Tuning a nanobody against a DinB family protein

The target is a DinB family protein from Bacteroidota: MIFLQLSAQLNSLSQLLSKLTNEQYSNKIEHLANSSIGSHTRHIVELVKCLVDGYQKNEIDYINRSRNLSLETDKIQAQNALMQLDSSIRLADKQLRVIVEESVGNEKQEVFTTFYREIIYNTEHTIHHLALIRVALIEMKLDLVDANFGIANSTIKYKQGIQNE

The starting nanobody, numbered sequentially along its chain, is: EVQLLESGGGLVQPGGSLRLSCAASGFSFSSYVMSWVRQAPGKGPEWVSGISSSGFLTYYADSVKGRFTISRDNSKNTLYLQMNSLRAEDTAVYYCAKVAEFSYNPLDFDYRGQGTLVTVSS

Predicted starting complex, target first:
């Protein structure tokens, strides 16, 4: 239930990746400060993975997460990662801590959250990066996604209500 | 004990169809990503397709996209591969595999079956 929107967004990304070549996937996009669809995909994957890895420890550190740069250039590894993450997110809600590092003295601070709140955060973060990926597709003149790609469900429902009025 | 038992292979003419099945036991099938891998005579393994634990996400190697469909029935612990528009280059032993956790390499398996032979020939 809470996972349906995140799963749908991960699936939407995976379906897009199926339509791209590795060259298109790693192509640098001028309007995105020379970032690529691959780099935005890597950010999505790594944040969701950080949440899943932190679940067992009751502690999430989005700041010091591991990075796998091959995800930016190999769309098959990226698709496999999306599959693994979709299979890994369906866990029971519980209280977690998010670690924040103070710059002075390297002291750690923590903020309390819940797993379901972090699922909602990662859904929003994923939609954010899908909207940026849409900019990449426009620059490359690739008509591969519908108008709802990278759009939050609440915005889609609002637009549908306006059109039906 | 983990078992993956593939079936449904055989001899088929080019353009024909086959449906492969894989019966899984000894682990919580519904919890894991599953895949099909094939190995042609004299060649290394080639990843064919993968499916998420729920079946919601699927993906395919470019060589089979549009012709093959992966599916699963978690109530029967069974993985499927529908193969349509078969070509001679699809001739291989097809393996059902449980994809290794925490690996992004689609050829990294925890378990693989013994395989079923598919021969596409006139």
């Amino acid at each position: 239930m809470i996972f349906l929107q995140l799963s749908a967004q991960l699936n939407s990304l995976s379906q897009l990746l199926s339509k791209l070549t590795n060259e298109q996937y790693s192509n640098k996009i001028e309007h995105l400060a020379n970032s690529s669809i691959g780099s935005h995909t890597r950010h999505i994957v790594e944040l969701v993975k950080c949440l899943v890895d932190g679940y067992q420890k009751n502690e999430i550190d989005y700041i010091n997460r591991s990075r796998n740069l091959s995800l930016e250039t190999d769309k098959i590894q990226a698709q496999n990662a999306l599959m693994q993450l979709d299979s890994s997110i369906r866990l029971a809600d519980k209280q977690l801590r998010v670690i924040v590092e103070e710059s002075v003295g390297n002291e750690k601070q923590e903020v309390f959250t819940t797993f379901y709140r972090e699922i909602i955060y990662n859904t929003e973060h994923t939609i954010h990066h899908l909207a940026l990926i849409r900019v990449a597709l426009i620059e490359m003149k690739l008509d591969l996604v519908d108008a709802n790609f990278g759009i939050a469900n609440s915005t889609i429902k609002y637009k549908q209500g306006i059109q039906n009025e | 004990e983990v078992q993956l038992l593939e079936s449904g292979g055989g001899l088929v003419q080019p353009g024909g169809s086959l449906r492969l099945s894989c019966a899984a036991s000894g682990f919580s099938f519904s919890s894991y990503v599953m895949s099909w891998v094939r190995q042609a005579p004299g060649k290394g393994p080639e990843w064919v397709s993968g499916i998420s634990s729920s079946g919601f996400l699927t993906y395919y190697a470019d060589s089979v996209k549009g012709r093959f469909t992966i599916s699963r029935d978690n109530s029967k612990n069974t993985l499927y591969l529908q193969m349509n528009s078969l070509r001679a280059e699809d001739t291989a032993v097809y393996y059902c595999a449980k994809v290794a956790e925490f690996s992004y390499n689609p050829l990294d398996f925890d378990y693989r079956g013994q395989g079923t032979l598919v021969t596409v020939s006139s």

Every structure and outcome here comes from computation, and none has been measured.

Problem: Trial 1 swaps S to I at position 53 and Y to F at position 59, in the binder's CDR2 loop. S53 hydrogen-bonds to target S87, while Y59 lies against target Q79, N80 and M83 and hydrogen-bonds to N80. What happens without the two hydroxyls?

Solution: Predicted affinity is much lower, and no reliable complex emerges. Lost hydrogen bonds may be responsible, but neither swap is isolated.

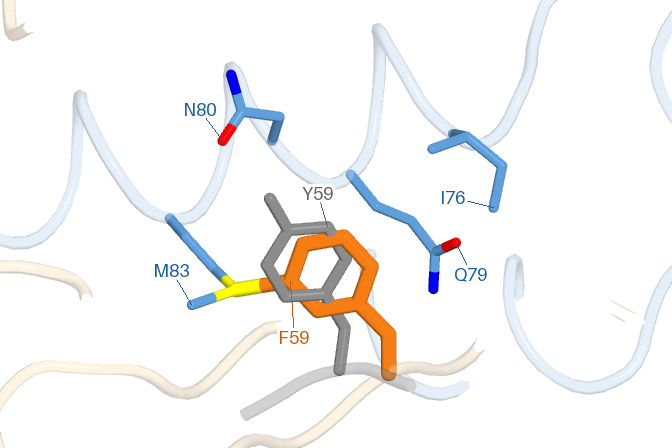
Y to F at position 59, with the old side chain gray, the new one orange, and target I76, Q79, N80 and M83 blue. These views use one predicted model apiece and draw its polar contacts as dashes; the text goes by what most predictions agree on, which may be fewer bonds.

Problem: Trial 2 swaps G to Q at position 50 and S to T at position 103. G50 in CDR2 grazes target M83, and S103 in CDR3 makes a backbone hydrogen bond to target Q84. How do larger residues fare?

Solution: The variant is far inferior by the score and cannot be placed with confidence. Either side chain might crowd the interface.

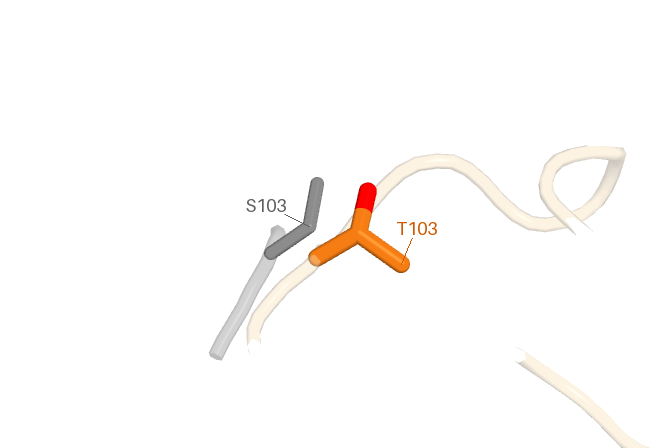
S to T at position 103, with no target residue near enough to draw.

Problem: Trial 3 swaps S to G at position 52 and P to E at position 106. S52 in CDR2 rests on target M83, and P106 in CDR3 brushes target I76 and N80. What follows?

Solution: Predicted binding is sharply reduced, leaving the docking uncertain. Adding glycine and removing proline could each loosen a loop.

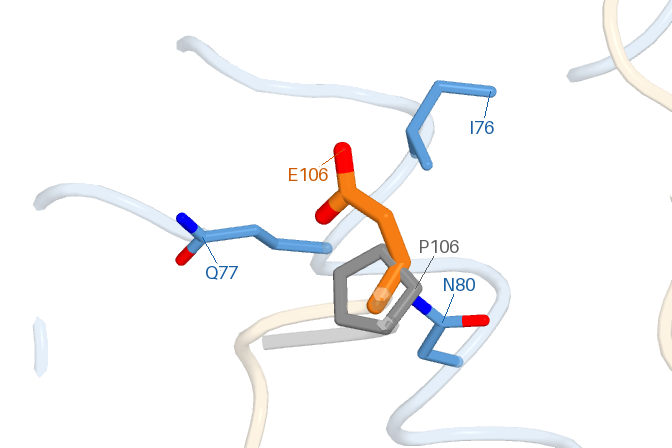
P to E at position 106, beside target I76, Q77 and N80.

Problem: Trial 4 swaps Y to K at position 59 and S to I at position 103. Y59 covers target Q79, N80 and M83, and the S103 backbone bonds to target Q84. Which way does the prediction move?

Solution: This is expected to be a much weaker binder, with no dependable pose. Lysine may be a poor substitute for a flat ring, or branched isoleucine may strain CDR3.

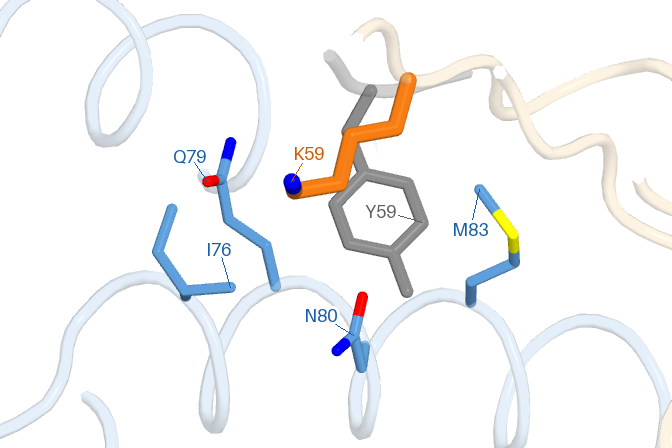
Y to K at position 59, beside target I76, Q79, N80 and M83.

Problem: Trial 5 swaps S to R at position 52, where serine sits against target M83. Does a long, positive side chain suit this spot?

Solution: Predicted affinity is far lower, and the binder finds no convincing placement. Arginine probably needs more room than the site offers.

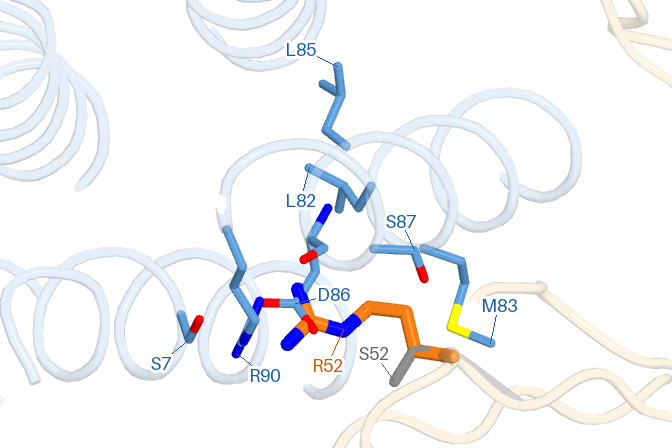
S to R at position 52, overlaid on the earlier pose near target M83, D86, S87 and R90.

Problem: Trial 6 swaps G to H at position 50 and Y to D at position 104. G50 skims target M83, while Y104 in CDR3 nestles against target V45, K49, L71 and A81. What comes of adding one ring and removing another?

Solution: The design is far inferior by the score, and its pose is unresolved. Aspartate seems ill suited to a largely nonpolar patch, though histidine's bulk could also matter.

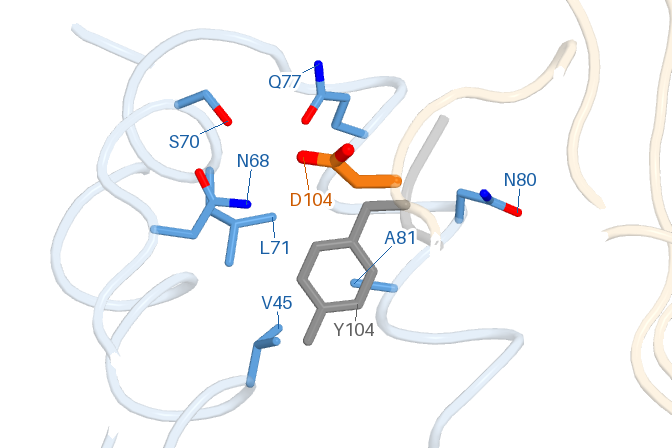
Y to D at position 104, overlaid on the earlier pose near target V45, L71, N80 and A81.

Problem: Trial 7 swaps S to R at position 53. Serine bonds to target S87 through both backbone and side chain. How does arginine compare?

Solution: Predicted binding is greatly reduced, with no trustworthy complex to inspect. Together with the isoleucine variant, this suggests that position 53 has little space.

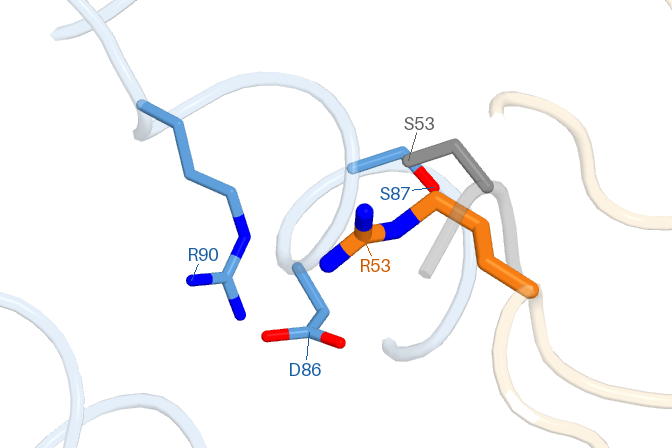
S to R at position 53, beside target D86, S87 and R90.

Problem: Trial 8 swaps V to L at position 99 and E to K at position 101, both in CDR3. V99 lightly touches target N80 and Q84, and E101 has no lasting contact. What do extra bulk and a reversed charge do?

Solution: Predicted affinity is higher, and this variant replaces the starting design as the current lead. Both new residues only graze the target, but binder F102 now settles against target A81, Q84 and L85, while binder A100 loses its backbone bond to Q84. The benefit may come indirectly, through a shifted loop.

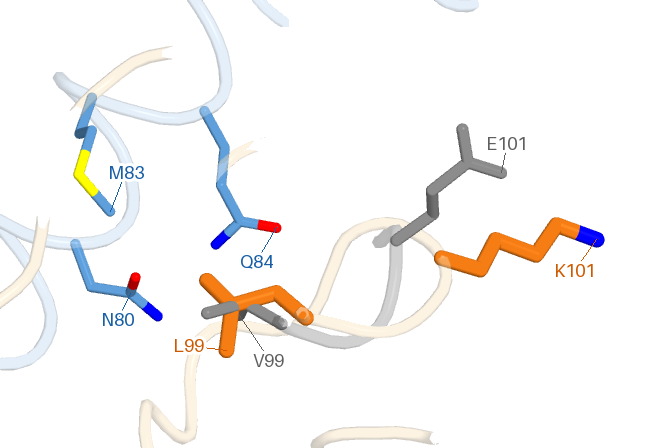
V to L at position 99 and E to K at position 101, near target N80, M83 and Q84.

Problem: Trial 9 swaps F to Y at position 102 and Y to V at position 104. F102 meets target K49, A81, Q84 and L85, and Y104 meets target K49, N68, L71, Q77 and A81. How does the pair do?

Solution: It is expected to be a weaker binder than the current lead. Y102 merely brushes target Q84 and S88, and V104 packs against only L71 and Q77. Lost packing probably outweighs the return of binder A100's backbone bond.

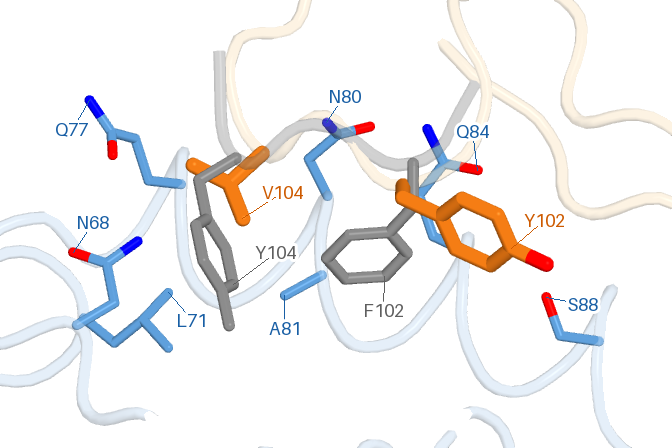
F to Y at position 102 and Y to V at position 104, near target L71, Q77, Q84 and S88.

Problem: Trial 10 swaps G to A at position 50 and Y to N at position 104. G50 just reaches target M83, while Y104 spans the target patch around L71 and A81. What is the effect?

Solution: Predicted affinity is much lower. A50 still just reaches M83. N104 keeps target Q77, A81 and a backbone bond to N80 but loses K49, N68 and L71, and binder F102 also loses packing. New CDR2 contacts with target D86 apparently cannot compensate.

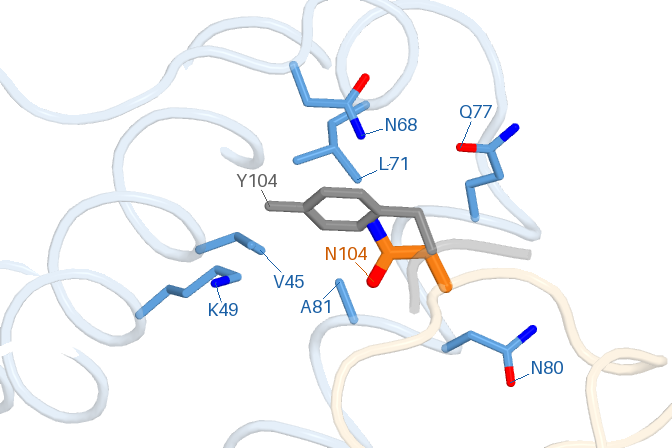
Y to N at position 104, among target K49, N68, L71, Q77 and A81.

Problem: Trial 11 swaps A to Y at position 100 and Y to R at position 104. A100 grazes target Q84, and Y104 leans on target residues including K49 and L71. How does CDR3 respond?

Solution: The variant is far inferior by the score and has no well-defined pose. Tyrosine could crowd position 100, or arginine could be repelled by target K49.

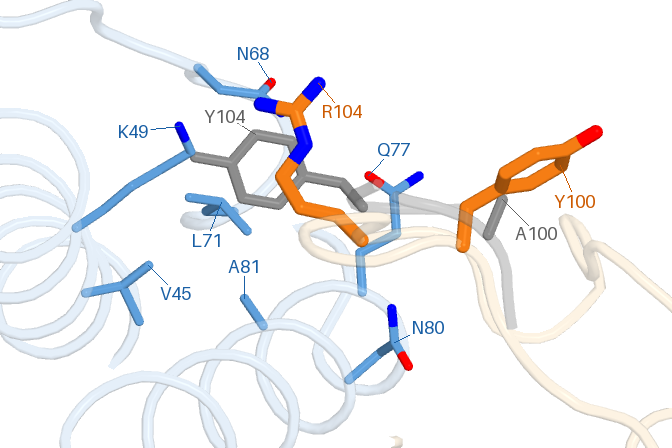
A to Y at position 100 and Y to R at position 104, with target K49, L71, N80 and A81.

Problem: Trial 12 swaps only F to Y at position 102, whose ring contacts target K49, A81, Q84 and L85. What does one hydroxyl change?

Solution: Predicted binding is strongly reduced. Y102 retains only a faint contact with Q84, and binder Y104 loses target N68 and Q77. The hydroxyl probably fits poorly near nonpolar A81 and L85. The contacts do not explain why trial 9, which includes this swap, suffers less.

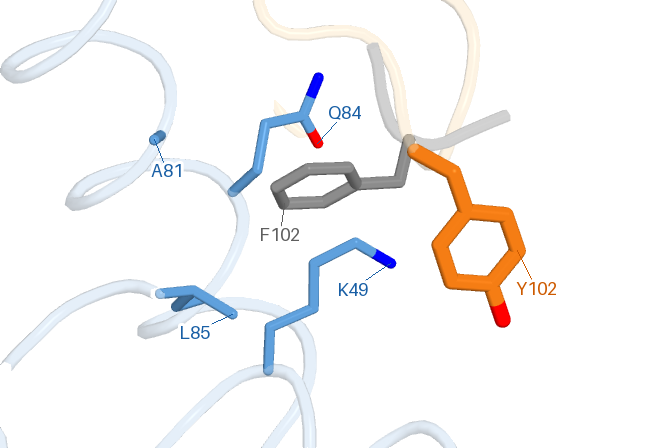
F to Y at position 102, beside target K49, A81, Q84 and L85.

Problem: Trial 13 swaps N to T at position 105, a CDR3 residue that skims target N80. Does it matter?

Solution: Predicted affinity is lower. T105 lightly touches target Q77 and N80, so the contacts offer no clear reason.

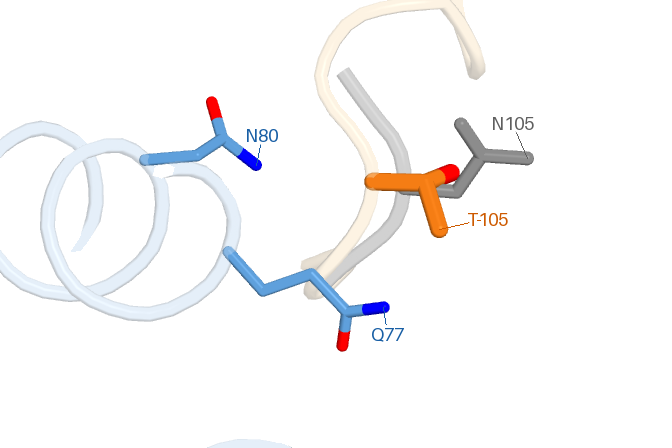
N to T at position 105, beside target Q77 and N80.

Problem: Trial 14 swaps only Y to V at position 104, where the ring touches target K49, N68, L71, Q77 and A81. How does a compact, nonpolar residue serve?

Solution: This design is inferior by the score. Valine preserves L71, Q77 and the backbone bond to target N80, but seems too short to cover the rest.

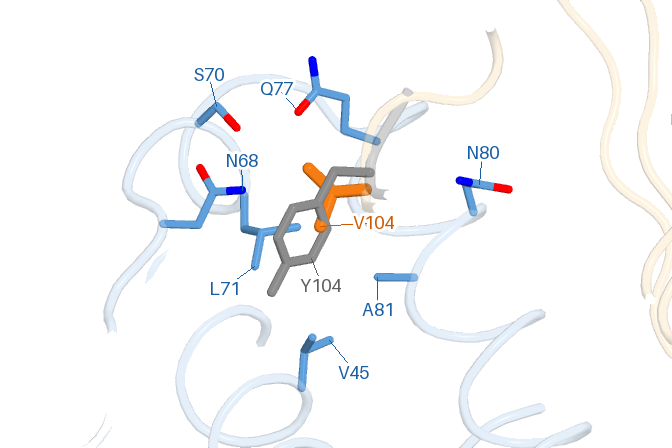
Y to V at position 104, among target N68, L71, Q77, N80 and A81.

Problem: Trial 15 swaps F to I at position 56 in CDR2, where the ring lies on target S7, A8 and N11. How does a smaller, branched residue fare here?

Solution: Predicted binding is improved, making this the current lead. I56 keeps S7 and N11. Binder S52 now packs against target D86, binder S54 hydrogen-bonds to it, and binder A100 regains its bond to target Q84, although binder F102 loses target A81. Less bulk may let CDR2 sit closer.

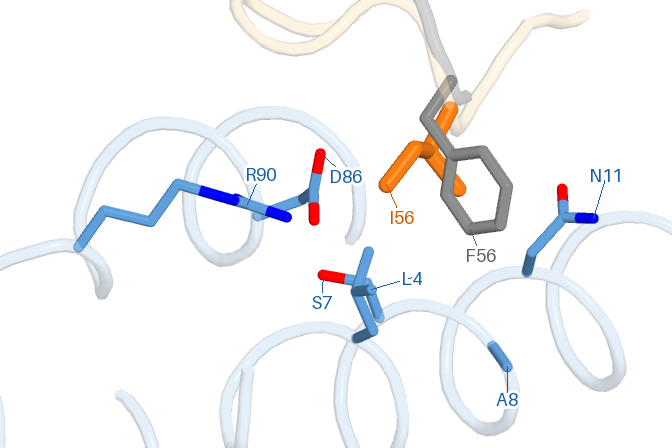
F to I at position 56, near target S7, A8, N11 and D86.

Problem: Trial 16 swaps S to D at position 31 and S to G at position 53. S31 in CDR1 brushes target S87, to which S53 is hydrogen-bonded. What happens without these serines?

Solution: The variant is superior by the score, and both swaps join the current lead. D31 still only brushes S87, and G53 keeps the backbone bond. Binder K101 gains a bond to the S87 backbone, and binder L57 and Y104 reach target S14 and Q84 respectively, while binder S103 loses a backbone bond to target N80. Glycine may allow a closer fit, but neither swap is tested alone.

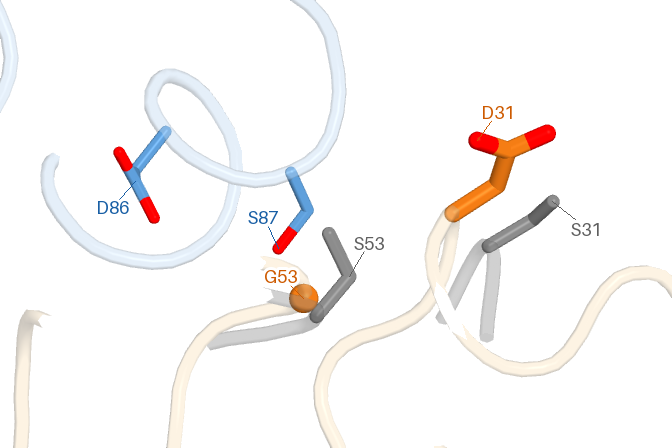
S to D at position 31 and S to G at position 53, near target D86 and S87.

Problem: Trial 17 swaps K to L at position 101 and Y to V at position 104. K101 hydrogen-bonds to target S87 and S88, and Y104 covers target L71, Q77, N80, A81 and Q84. What do two aliphatic residues bring?

Solution: A weaker binder is expected. L101 only grazes Q84, and V104 holds just Q77 and A81. Lost hydrogen bonds and lost packing may both contribute.

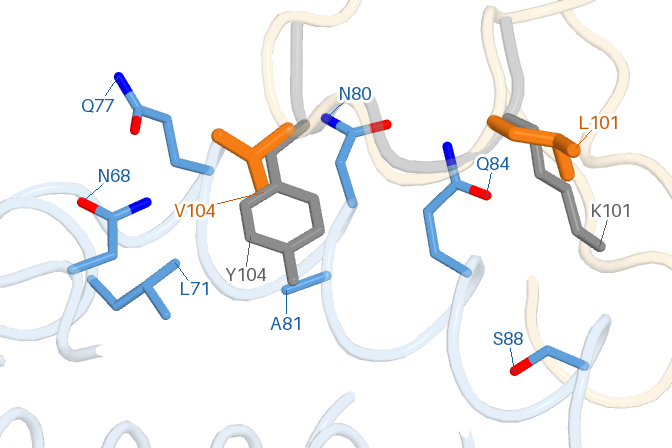
K to L at position 101 and Y to V at position 104, near target Q77, A81, Q84 and S88.

Problem: Trial 18 swaps T to S at position 58 in CDR2, which lightly touches target S14 and Q15. What does removing a methyl group do?

Solution: Predicted binding is essentially unchanged, and the current lead stays. S58 skims target S14 and M83, suggesting that the methyl contributes little.

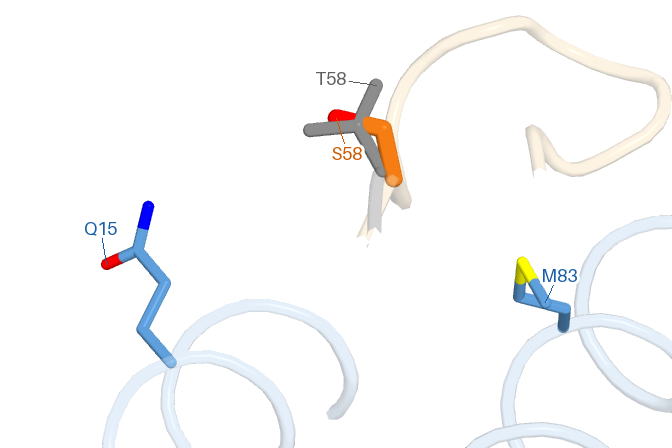
T to S at position 58, beside target Q15 and M83.

The best design carries D31, G53, I56, L99 and K101. It has a confidently modelled interface and is expected to be a much stronger binder than the start: EVQLLESGGGLVQPGGSLRLSCAASGFSFSDYVMSWVRQAPGKGPEWVSGISGSGILTYYADSVKGRFTISRDNSKNTLYLQMNSLRAEDTAVYYCAKLAKFSYNPLDFDYRGQGTLVTVSS

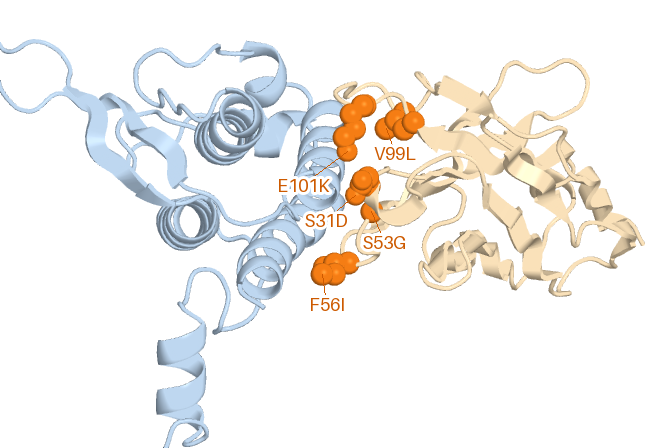
The final complex, with the target pale blue, the binder pale orange and the changed side chains as orange spheres.

The predictions favor a binder that grips the target's helical stretch from I76 to S88 with CDR2 and CDR3. In CDR2, they favor small residues at 52 to 54 that hydrogen-bond to target D86 and S87, isoleucine over phenylalanine at 56 beside target S7 and N11, and retaining L57 and Y59 against target M83. In CDR3, they favor lysine at 101 reaching target S87 and S88, phenylalanine at 102, backbone bonds from 100 and 103 to target Q84, and a broad tyrosine at 104 across target L71, Q77 and A81.

Single swaps argue against arginine at 52 or 53, tyrosine at 102, valine at 104 and threonine at 105. Enlarging binder G50, A100 or S103 and replacing Y59 or P106 also look unfavorable, though that evidence comes only from paired swaps.